Side-chain replacements in a minibinder against a DinB superfamily protein

The starting design was a 74-residue helical minibinder that sat with its first helix against the target, a DinB superfamily protein.

Target sequence: MSLPPDESAELAEPTEAPGERQGVEEFLDYYREVMRRKVSGLDQAALSRSVAASTLTLGGIIKHLSLVEESWFVEDILGQELSDPWAAIDWETDRDWDFESAANDSPEYLLTLHAKACERSRQILADIDDLDTLVAREPSSGDRFNVRWVLIHMIEEYARHVGHADLIRESIDGATGD

Starting design: MSDDEREARDRVAASRRVRDLKKERPGSRARRRNLRKIAEALPELGPRLLPVIEKHFGPEAHAIYREAYERARQ

The predicted pose of the binder on its target:
């Protein structure tokens, strides 16, 4: 098992005239890397800072995105149970545990957790040929998302939080851009 | 099923439904649909989920859930 990904890896921009699957995958990977770059180079105290009236922090956001990766790809797409730390949490009582507990985590732990979640998601997606495939998880009401919807939603999730991360990172050390 | 076993089952089910809601964008069609589906499929969780949804997901989400829950009980 490798250590966390090399933080100096080049940021690849999405192909400008892709087919659908290539485009969706490249935009998701683009935003995965942008988020990792917003966390990179900061210590635990900096990752736990918030701005304005928000309680969002860079550490909280990347931990939350790690949960979101596993919840959509492992739990929904594959129909499998979440692993620790997520499996042990009573989300009814502690809805924001992912965001709030990040203050207790090192930068290395947070980046490793996220890298492993993203790699698992890529492996799952690599075994799916047709984006119209319905997620395996049996819903209580009978309707299921397809994989295409999940991928587009993941892009939405990342883009929204990278927008938050831009402002938080700038407030910490003035860094802007991707 | 004992009261302890029922409580444990309901706690796990409620925890899972809160996690489902939190991974959807606030105000989205997916979240609004999920609120209704939970109420319709798992009406027994209504007493547990009503206060949680009000506290953590806001008045619009609460109103949607409550309306579907009340309809499902009829």
């Amino acid at each position: 098992m490798s250590l966390p990904p090399d933080e100096s890896a080049e940021l690849a921009e999405p192909t400008e005239a892709p087919g659908e699957r290539q485009g969706v995958e490249e935009f998701l990977d683009y935003y995965r890397e942008v988020m990792r770059r917003k966390v990179s180079g900061l210590d635990q105290a900096a990752l736990s800072r918030s701005v304005a009236a928000s309680t969002l922090t860079l550490g909280g956001i990347i931990k939350h995105l790690s949960l979101v990766e596993e919840s959509w790809f492992v739990e929904d797409i594959l129909g499998q149970e979440l692993s620790d730390p997520w499996a042990a949490i009573d989300w009814e009582t502690d809805r924001d545990w992912d965001f709030e507990s990040a203050a207790n985590d090192s930068p290395e732990y947070l980046l490793t957790l996220h890298a492993k979640a993203c790699e698992r998601s890529r492996q799952i997606l690599a075994d799916i040929d047709d984006l119209d495939t319905l997620v395996a998880r049996e819903p209580s009401s009978g309707d299921r998302f397809n994989v295409r919807w999940v991928l587009i939603h993941m892009i939405e999730e990342y883009a929204r939080h990278v927008g938050h991360a831009d402002l938080i990172r700038e407030s910490i050390d003035g860094a802007t851009g991707d | 099923m004992s009261d302890d076993e029922r409580e444990a089952r309901d706690r796990v089910a409620a925890s899972r439904r809160v996690r489902d809601l939190k991974k959807e964008r606030p105000g989205s069609r997916a979240r609004r649909r999920n609120l209704r589906k939970i109420a319709e499929a798992l009406p027994e969780l209504g007493p547990r989920l009503l206060p949680v949804i009000e506290k953590h997901f806001g008045p619009e989400a609460h109103a949607i859930y409550r309306e579907a829950y009340e309809r499902a009980r009829q």

All structures and outcomes here were computed from a structural model, so they are plausible predictions that no measurement has verified.

On binder helix 1, Ser15, Val18, Arg19 and Lys22 gathered around Trp91 in a target loop, while Arg16, Arg19 and Lys23 formed salt bridges with the target's helical Glu75 or Asp76. The binder's Asp20 paired with target Arg137, which also lay close to several positive binder side chains. Just past helix 1, Arg25 reached target Glu156. Helix 2 touched the target's Ser141, Asp143 and Trp149, and helix 3 rested on its Glu92 and Arg95. Each mutant was built on the baseline, meaning the best design up to that point, and compared with it.

1. Arg25→Gly removed a binder loop side chain that lay against target Glu156 and Arg160 and formed a salt bridge with the glutamate. The result was a predicted loss, and the baseline stayed. The mutant could not be placed on the target with confidence. Glycine probably gave up both the charge pairing and the packing, and may also have loosened the loop.

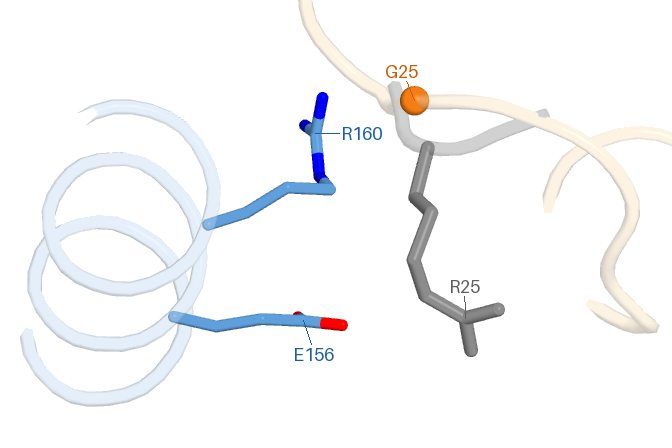
Arg25→Gly near target Glu156 and Arg160, with the old side chain in gray, the new residue in orange and target residues in blue. These views use one predicted model apiece and draw its polar contacts as dashes; only those that persist from model to model count as bonds in the text.

2. Arg11→Val and Lys22→Leu came together in helix 1. Arg11 had touched target Asp90, while Lys22 had lain along Trp91 and Arg95 and paired with Asp98. Predicted affinity decreased sharply, and neither replacement was kept. No reliable pose emerged. Leucine cannot reproduce the salt bridge, which is a plausible cause, but the two effects could not be separated.

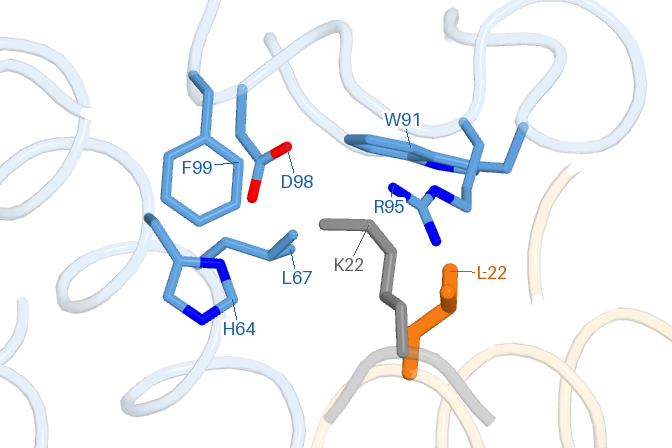
Lys22→Leu, laid onto the earlier design's pose, near target Trp91, Arg95 and Asp98.

3. Lys23→Arg in helix 1 was combined with Phe57→Met in helix 3. Lys23 had hydrogen-bonded to target Ser71, leaned on Trp72 and paired with Asp76, and Phe57 had rested against target Arg95. This mutant was far inferior by the score and was dropped. Its placement was uncertain. Arginine preserves the charge, whereas methionine gives up a flat aromatic face, but this pair alone could not show which replacement mattered.

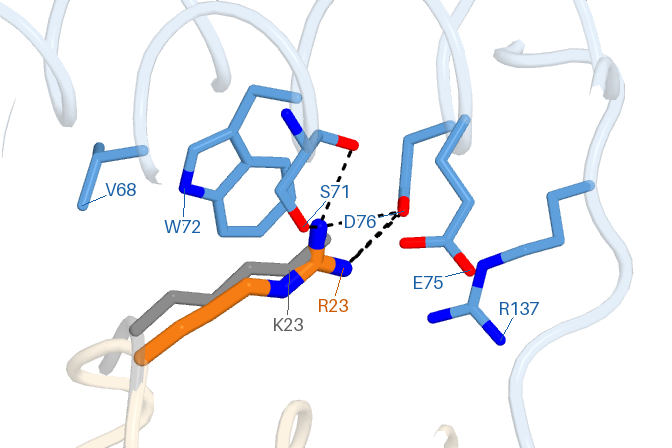
Lys23→Arg among target Ser71, Trp72, Glu75, Asp76 and Arg137.

4. Arg11→Lys altered the helix 1 residue touching target Asp90, and Lys37→Leu altered a helix 2 residue that met target Ser141 and formed a salt bridge with Asp143. A large predicted loss followed, leaving the baseline unchanged. Without a dependable pose, the cause stayed open: losing the Asp143 pairing, losing arginine's broad charged group, or both could have been responsible.

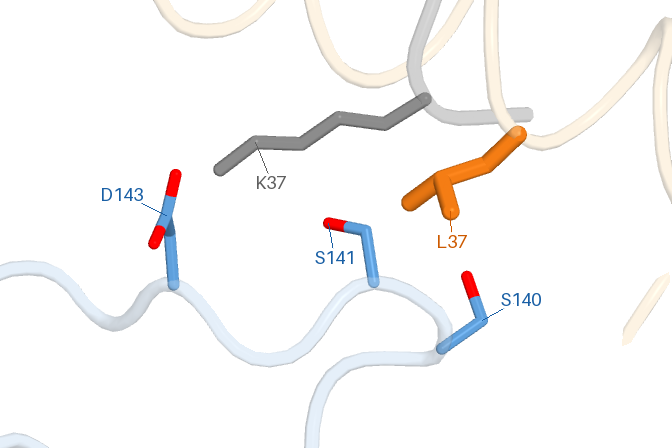
Lys37→Leu, laid onto the earlier design's pose, beside target Ser140, Ser141 and Asp143.

5. Val52→Thr changed a helix 3 residue that sat against target Glu92. Predicted affinity decreased steeply, so valine stayed. The model did not settle on a binding arrangement. Threonine has nearly valine's shape but trades a methyl for a hydroxyl, which suggests that nonpolar character mattered here, either for the contact or for the binder's own packing.

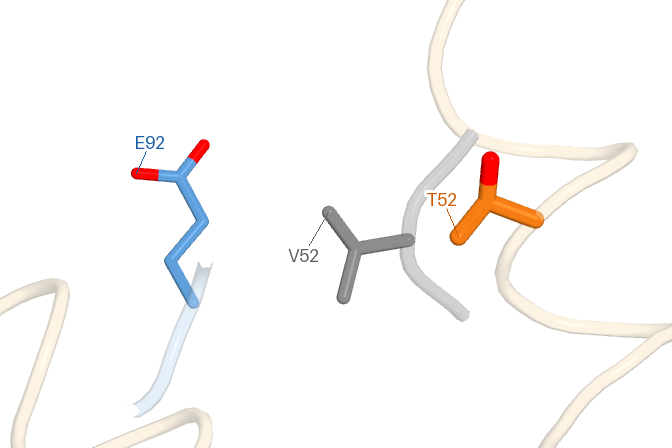
Val52→Thr, laid onto the earlier design's pose, next to target Glu92.

6. Asn34→Ala shortened a helix 2 residue that had made no consistent contact with the target. The mutant was far superior by the score and became the baseline. Ala34 fitted against target Ser140 and Ser141. Elsewhere, binder Asp20 gained contact with Ser140 and Lys22 gained a salt bridge to target Asp96, although Ser15 lost some packing. A small, helix-favoring side chain probably let helix 2 settle against the serine-bearing loop.

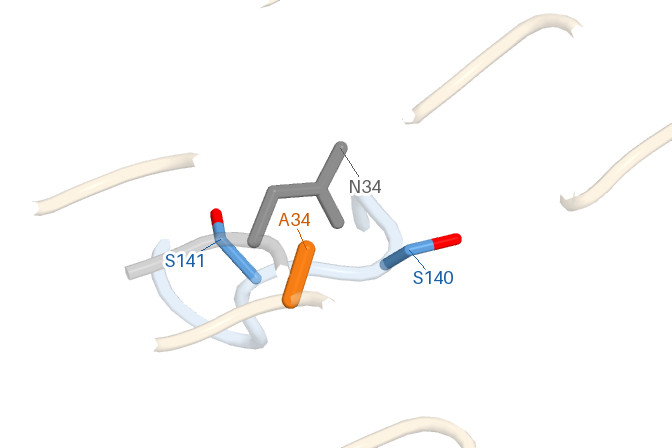
Asn34→Ala beside target Ser140 and Ser141.

7. Ser15→Met lengthened a helix 1 residue that had hydrogen-bonded to the backbone of target Ile89 and Trp91. The predicted loss was large, and serine was retained. Methionine lay against target Glu92 instead, and binder Ala14 lost its contact with that residue. New salt bridges elsewhere did not compensate. The long side chain was probably too bulky for a spot so close to the target's backbone.

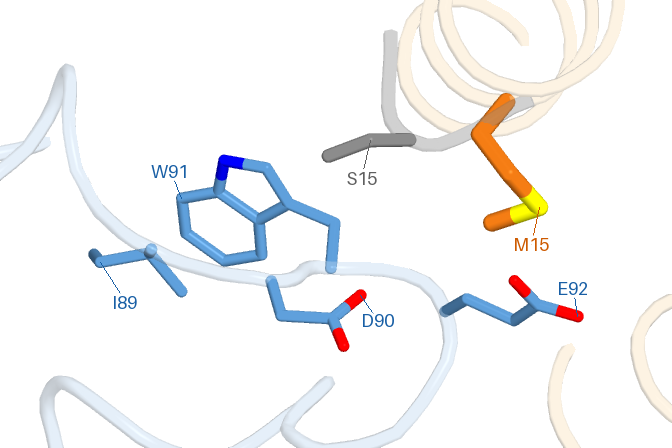
Ser15→Met with target Ile89, Asp90, Trp91 and Glu92.

8. Val18→Ile was paired with Lys37→Ala. Val18, in helix 1, had nestled among target Trp91, Glu92 and Arg95, and Lys37 in this baseline touched target Ser141 and Gly142. The mutant was inferior by the score and was set aside. Isoleucine kept valine's partners, while alanine only grazed Ser140. Lost helix 2 packing is a reasonable explanation, although crowding by isoleucine could not be excluded.

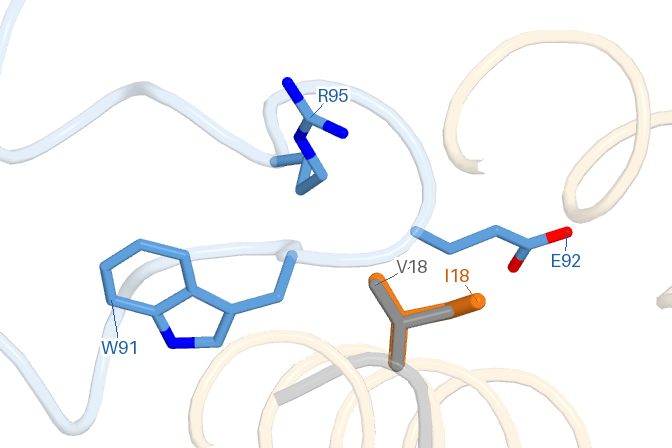
Val18→Ile among target Trp91, Glu92 and Arg95.

9. Arg33→Glu reversed the charge of a helix 2 residue resting on target Ser141. Predicted affinity was essentially unchanged, and the baseline kept arginine. Glutamate touched the same serine, so this contact apparently depended little on the sign of the charge.

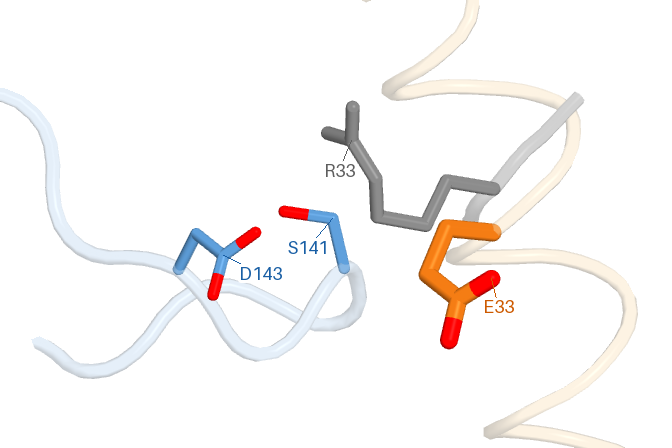
Arg33→Glu near target Ser141 and Asp143.

10. Val18→Lys put a long, charged side chain where valine had met target Trp91, Glu92 and Arg95. It brought a large predicted loss and was not carried forward. No trustworthy pose was obtained. Although Glu92 offered an opposite charge, the site probably favored a compact nonpolar group against the tryptophan, and Arg95 may have repelled the lysine.

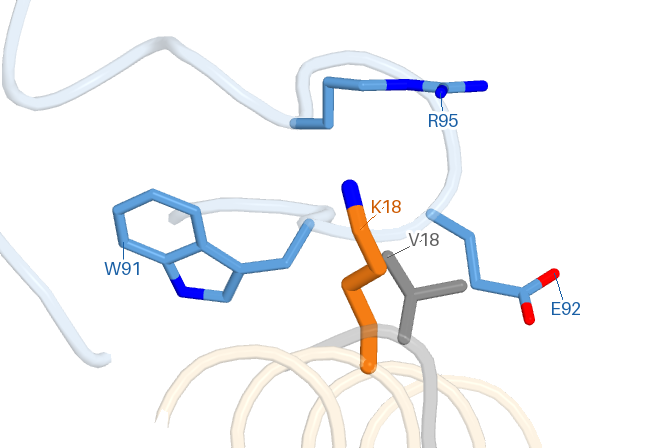
Val18→Lys with target Trp91, Glu92 and Arg95.

11. Arg19→Pro replaced a helix 1 residue that paired with target Glu75 and lay across Leu82 and Trp91. By the score this mutant was far inferior, and the baseline stood. Its position on the target was unresolved. Proline cannot make the salt bridge and lacks the backbone NH needed for helical hydrogen bonding, so it likely disturbed the main binding helix as well.

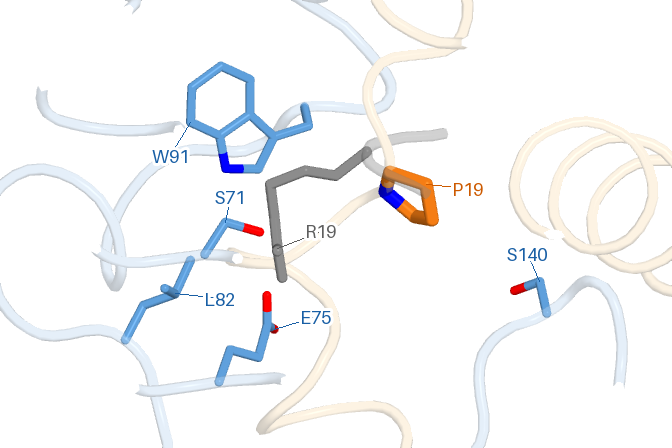
Arg19→Pro, laid onto the earlier design's pose, near target Glu75, Leu82 and Trp91.

12. Glu24→Leu changed a loop residue just after helix 1 that had only brushed target Phe145. Predicted affinity increased, and Leu24 joined Ala34 in the baseline. Leucine packed against target Trp72, and the backbone of binder Lys23 regained a hydrogen bond to target His153 that had been lost with Asn34→Ala. This aromatic patch probably suited a hydrocarbon side chain better than a carboxylate, which is costly to remove from water.

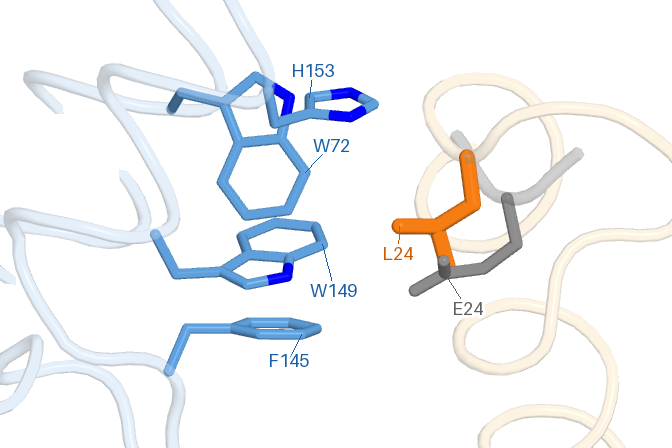
Glu24→Leu among target Trp72, Phe145, Trp149 and His153.

13. Arg17→Val and Leu42→Ala were made together. Arg17, in helix 1, had sat near the like charge of target Arg137, while Leu42, in a loop, had no lasting target contact. The pair gave a predicted gain, and both entered the baseline. Val17 only skimmed target Ser140, and Ala42 remained off the interface. Binder Asp20 gained a hydrogen bond to the Ser140 backbone and Leu24 reached target Phe145, while Ser15 lost its bond to Ile89. Reduced repulsion may have helped, but binder Arg19 now lay near Arg137, and neither replacement was tested alone.

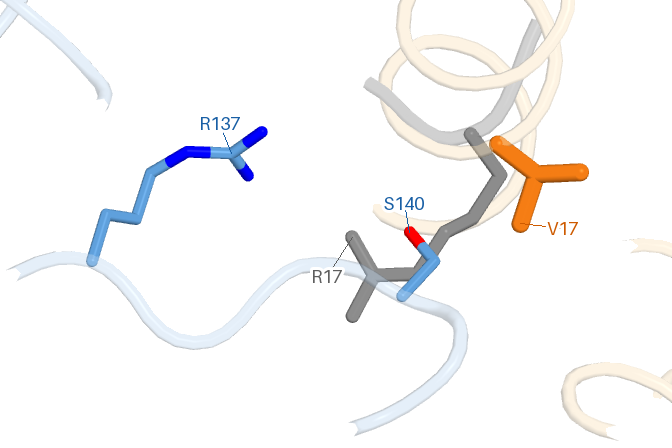
Arg17→Val near target Arg137 and Ser140.

14. Ser15→Thr added a methyl group to the serine that still hydrogen-bonded to the backbone of target Trp91. The mutant was about level by the score, so serine stayed. Threonine packed against Trp91 in place of that bond, and binder Lys22 lost its contact with the tryptophan. Together with the methionine result, this suggests that small size mattered more than the hydrogen bond itself.

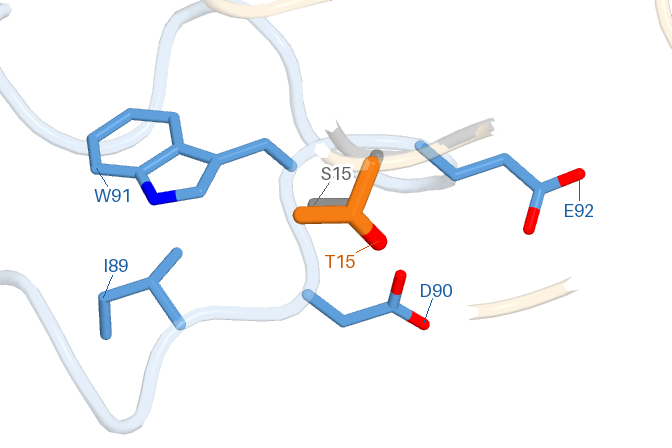
Ser15→Thr with target Ile89, Asp90, Trp91 and Glu92.

15. Lys23→Arg was now made alone, at a lysine that bonded to target Ser71, touched Trp72 and paired with Glu75 and Asp76. Predicted affinity hardly moved, and lysine was kept. Arginine preserved these contacts apart from the Glu75 salt bridge, so either long, positive side chain seemed to serve. This casts suspicion on Phe57→Met in the third mutant, though the baseline had changed in between.

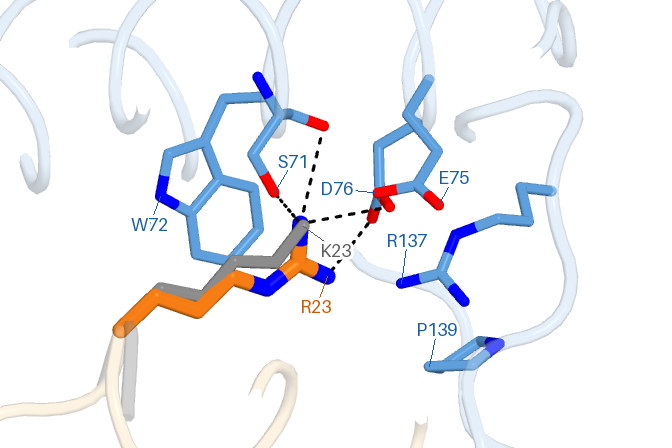
Lys23→Arg near target Ser71, Trp72, Glu75, Asp76 and Pro139.

The best design overall was the thirteenth mutant, carrying Arg17→Val, Glu24→Leu, Asn34→Ala and Leu42→Ala. It was far superior to the start by the score, and its interface was predicted with confidence.

Final design: MSDDEREARDRVAASRVVRDLKKLRPGSRARRRALRKIAEAAPELGPRLLPVIEKHFGPEAHAIYREAYERARQ

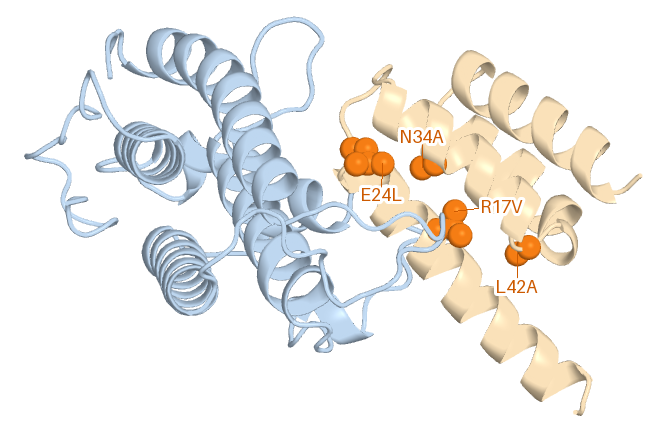
The whole final complex, with the target in pale blue, the binder in pale orange and side chains that differ from the start as orange spheres.

Against this target, the predictions favored an intact first helix presenting positive side chains to acidic partners: binder Arg19 and Lys23 (or arginine) at target Glu75 and Asp76, and Lys22 at Asp96 and Asp98, followed by loop Arg25 at Glu156. Along the target's Trp91 loop, they favored a small residue at binder position 15 and compact nonpolar ones at 18 and 52. They also favored alanine at 34 against target Ser140 and Ser141, and leucine at 24 against target Trp72 and Phe145. Binder position 33 accepted either charge. Support for keeping Arg11, Lys22, Lys37 and Phe57, and for a neutral residue at 17, came only from paired replacements. The changes to avoid, as modelled, were a long side chain at 15, lysine at 18, proline at 19, glycine at 25 and a polar group at 52.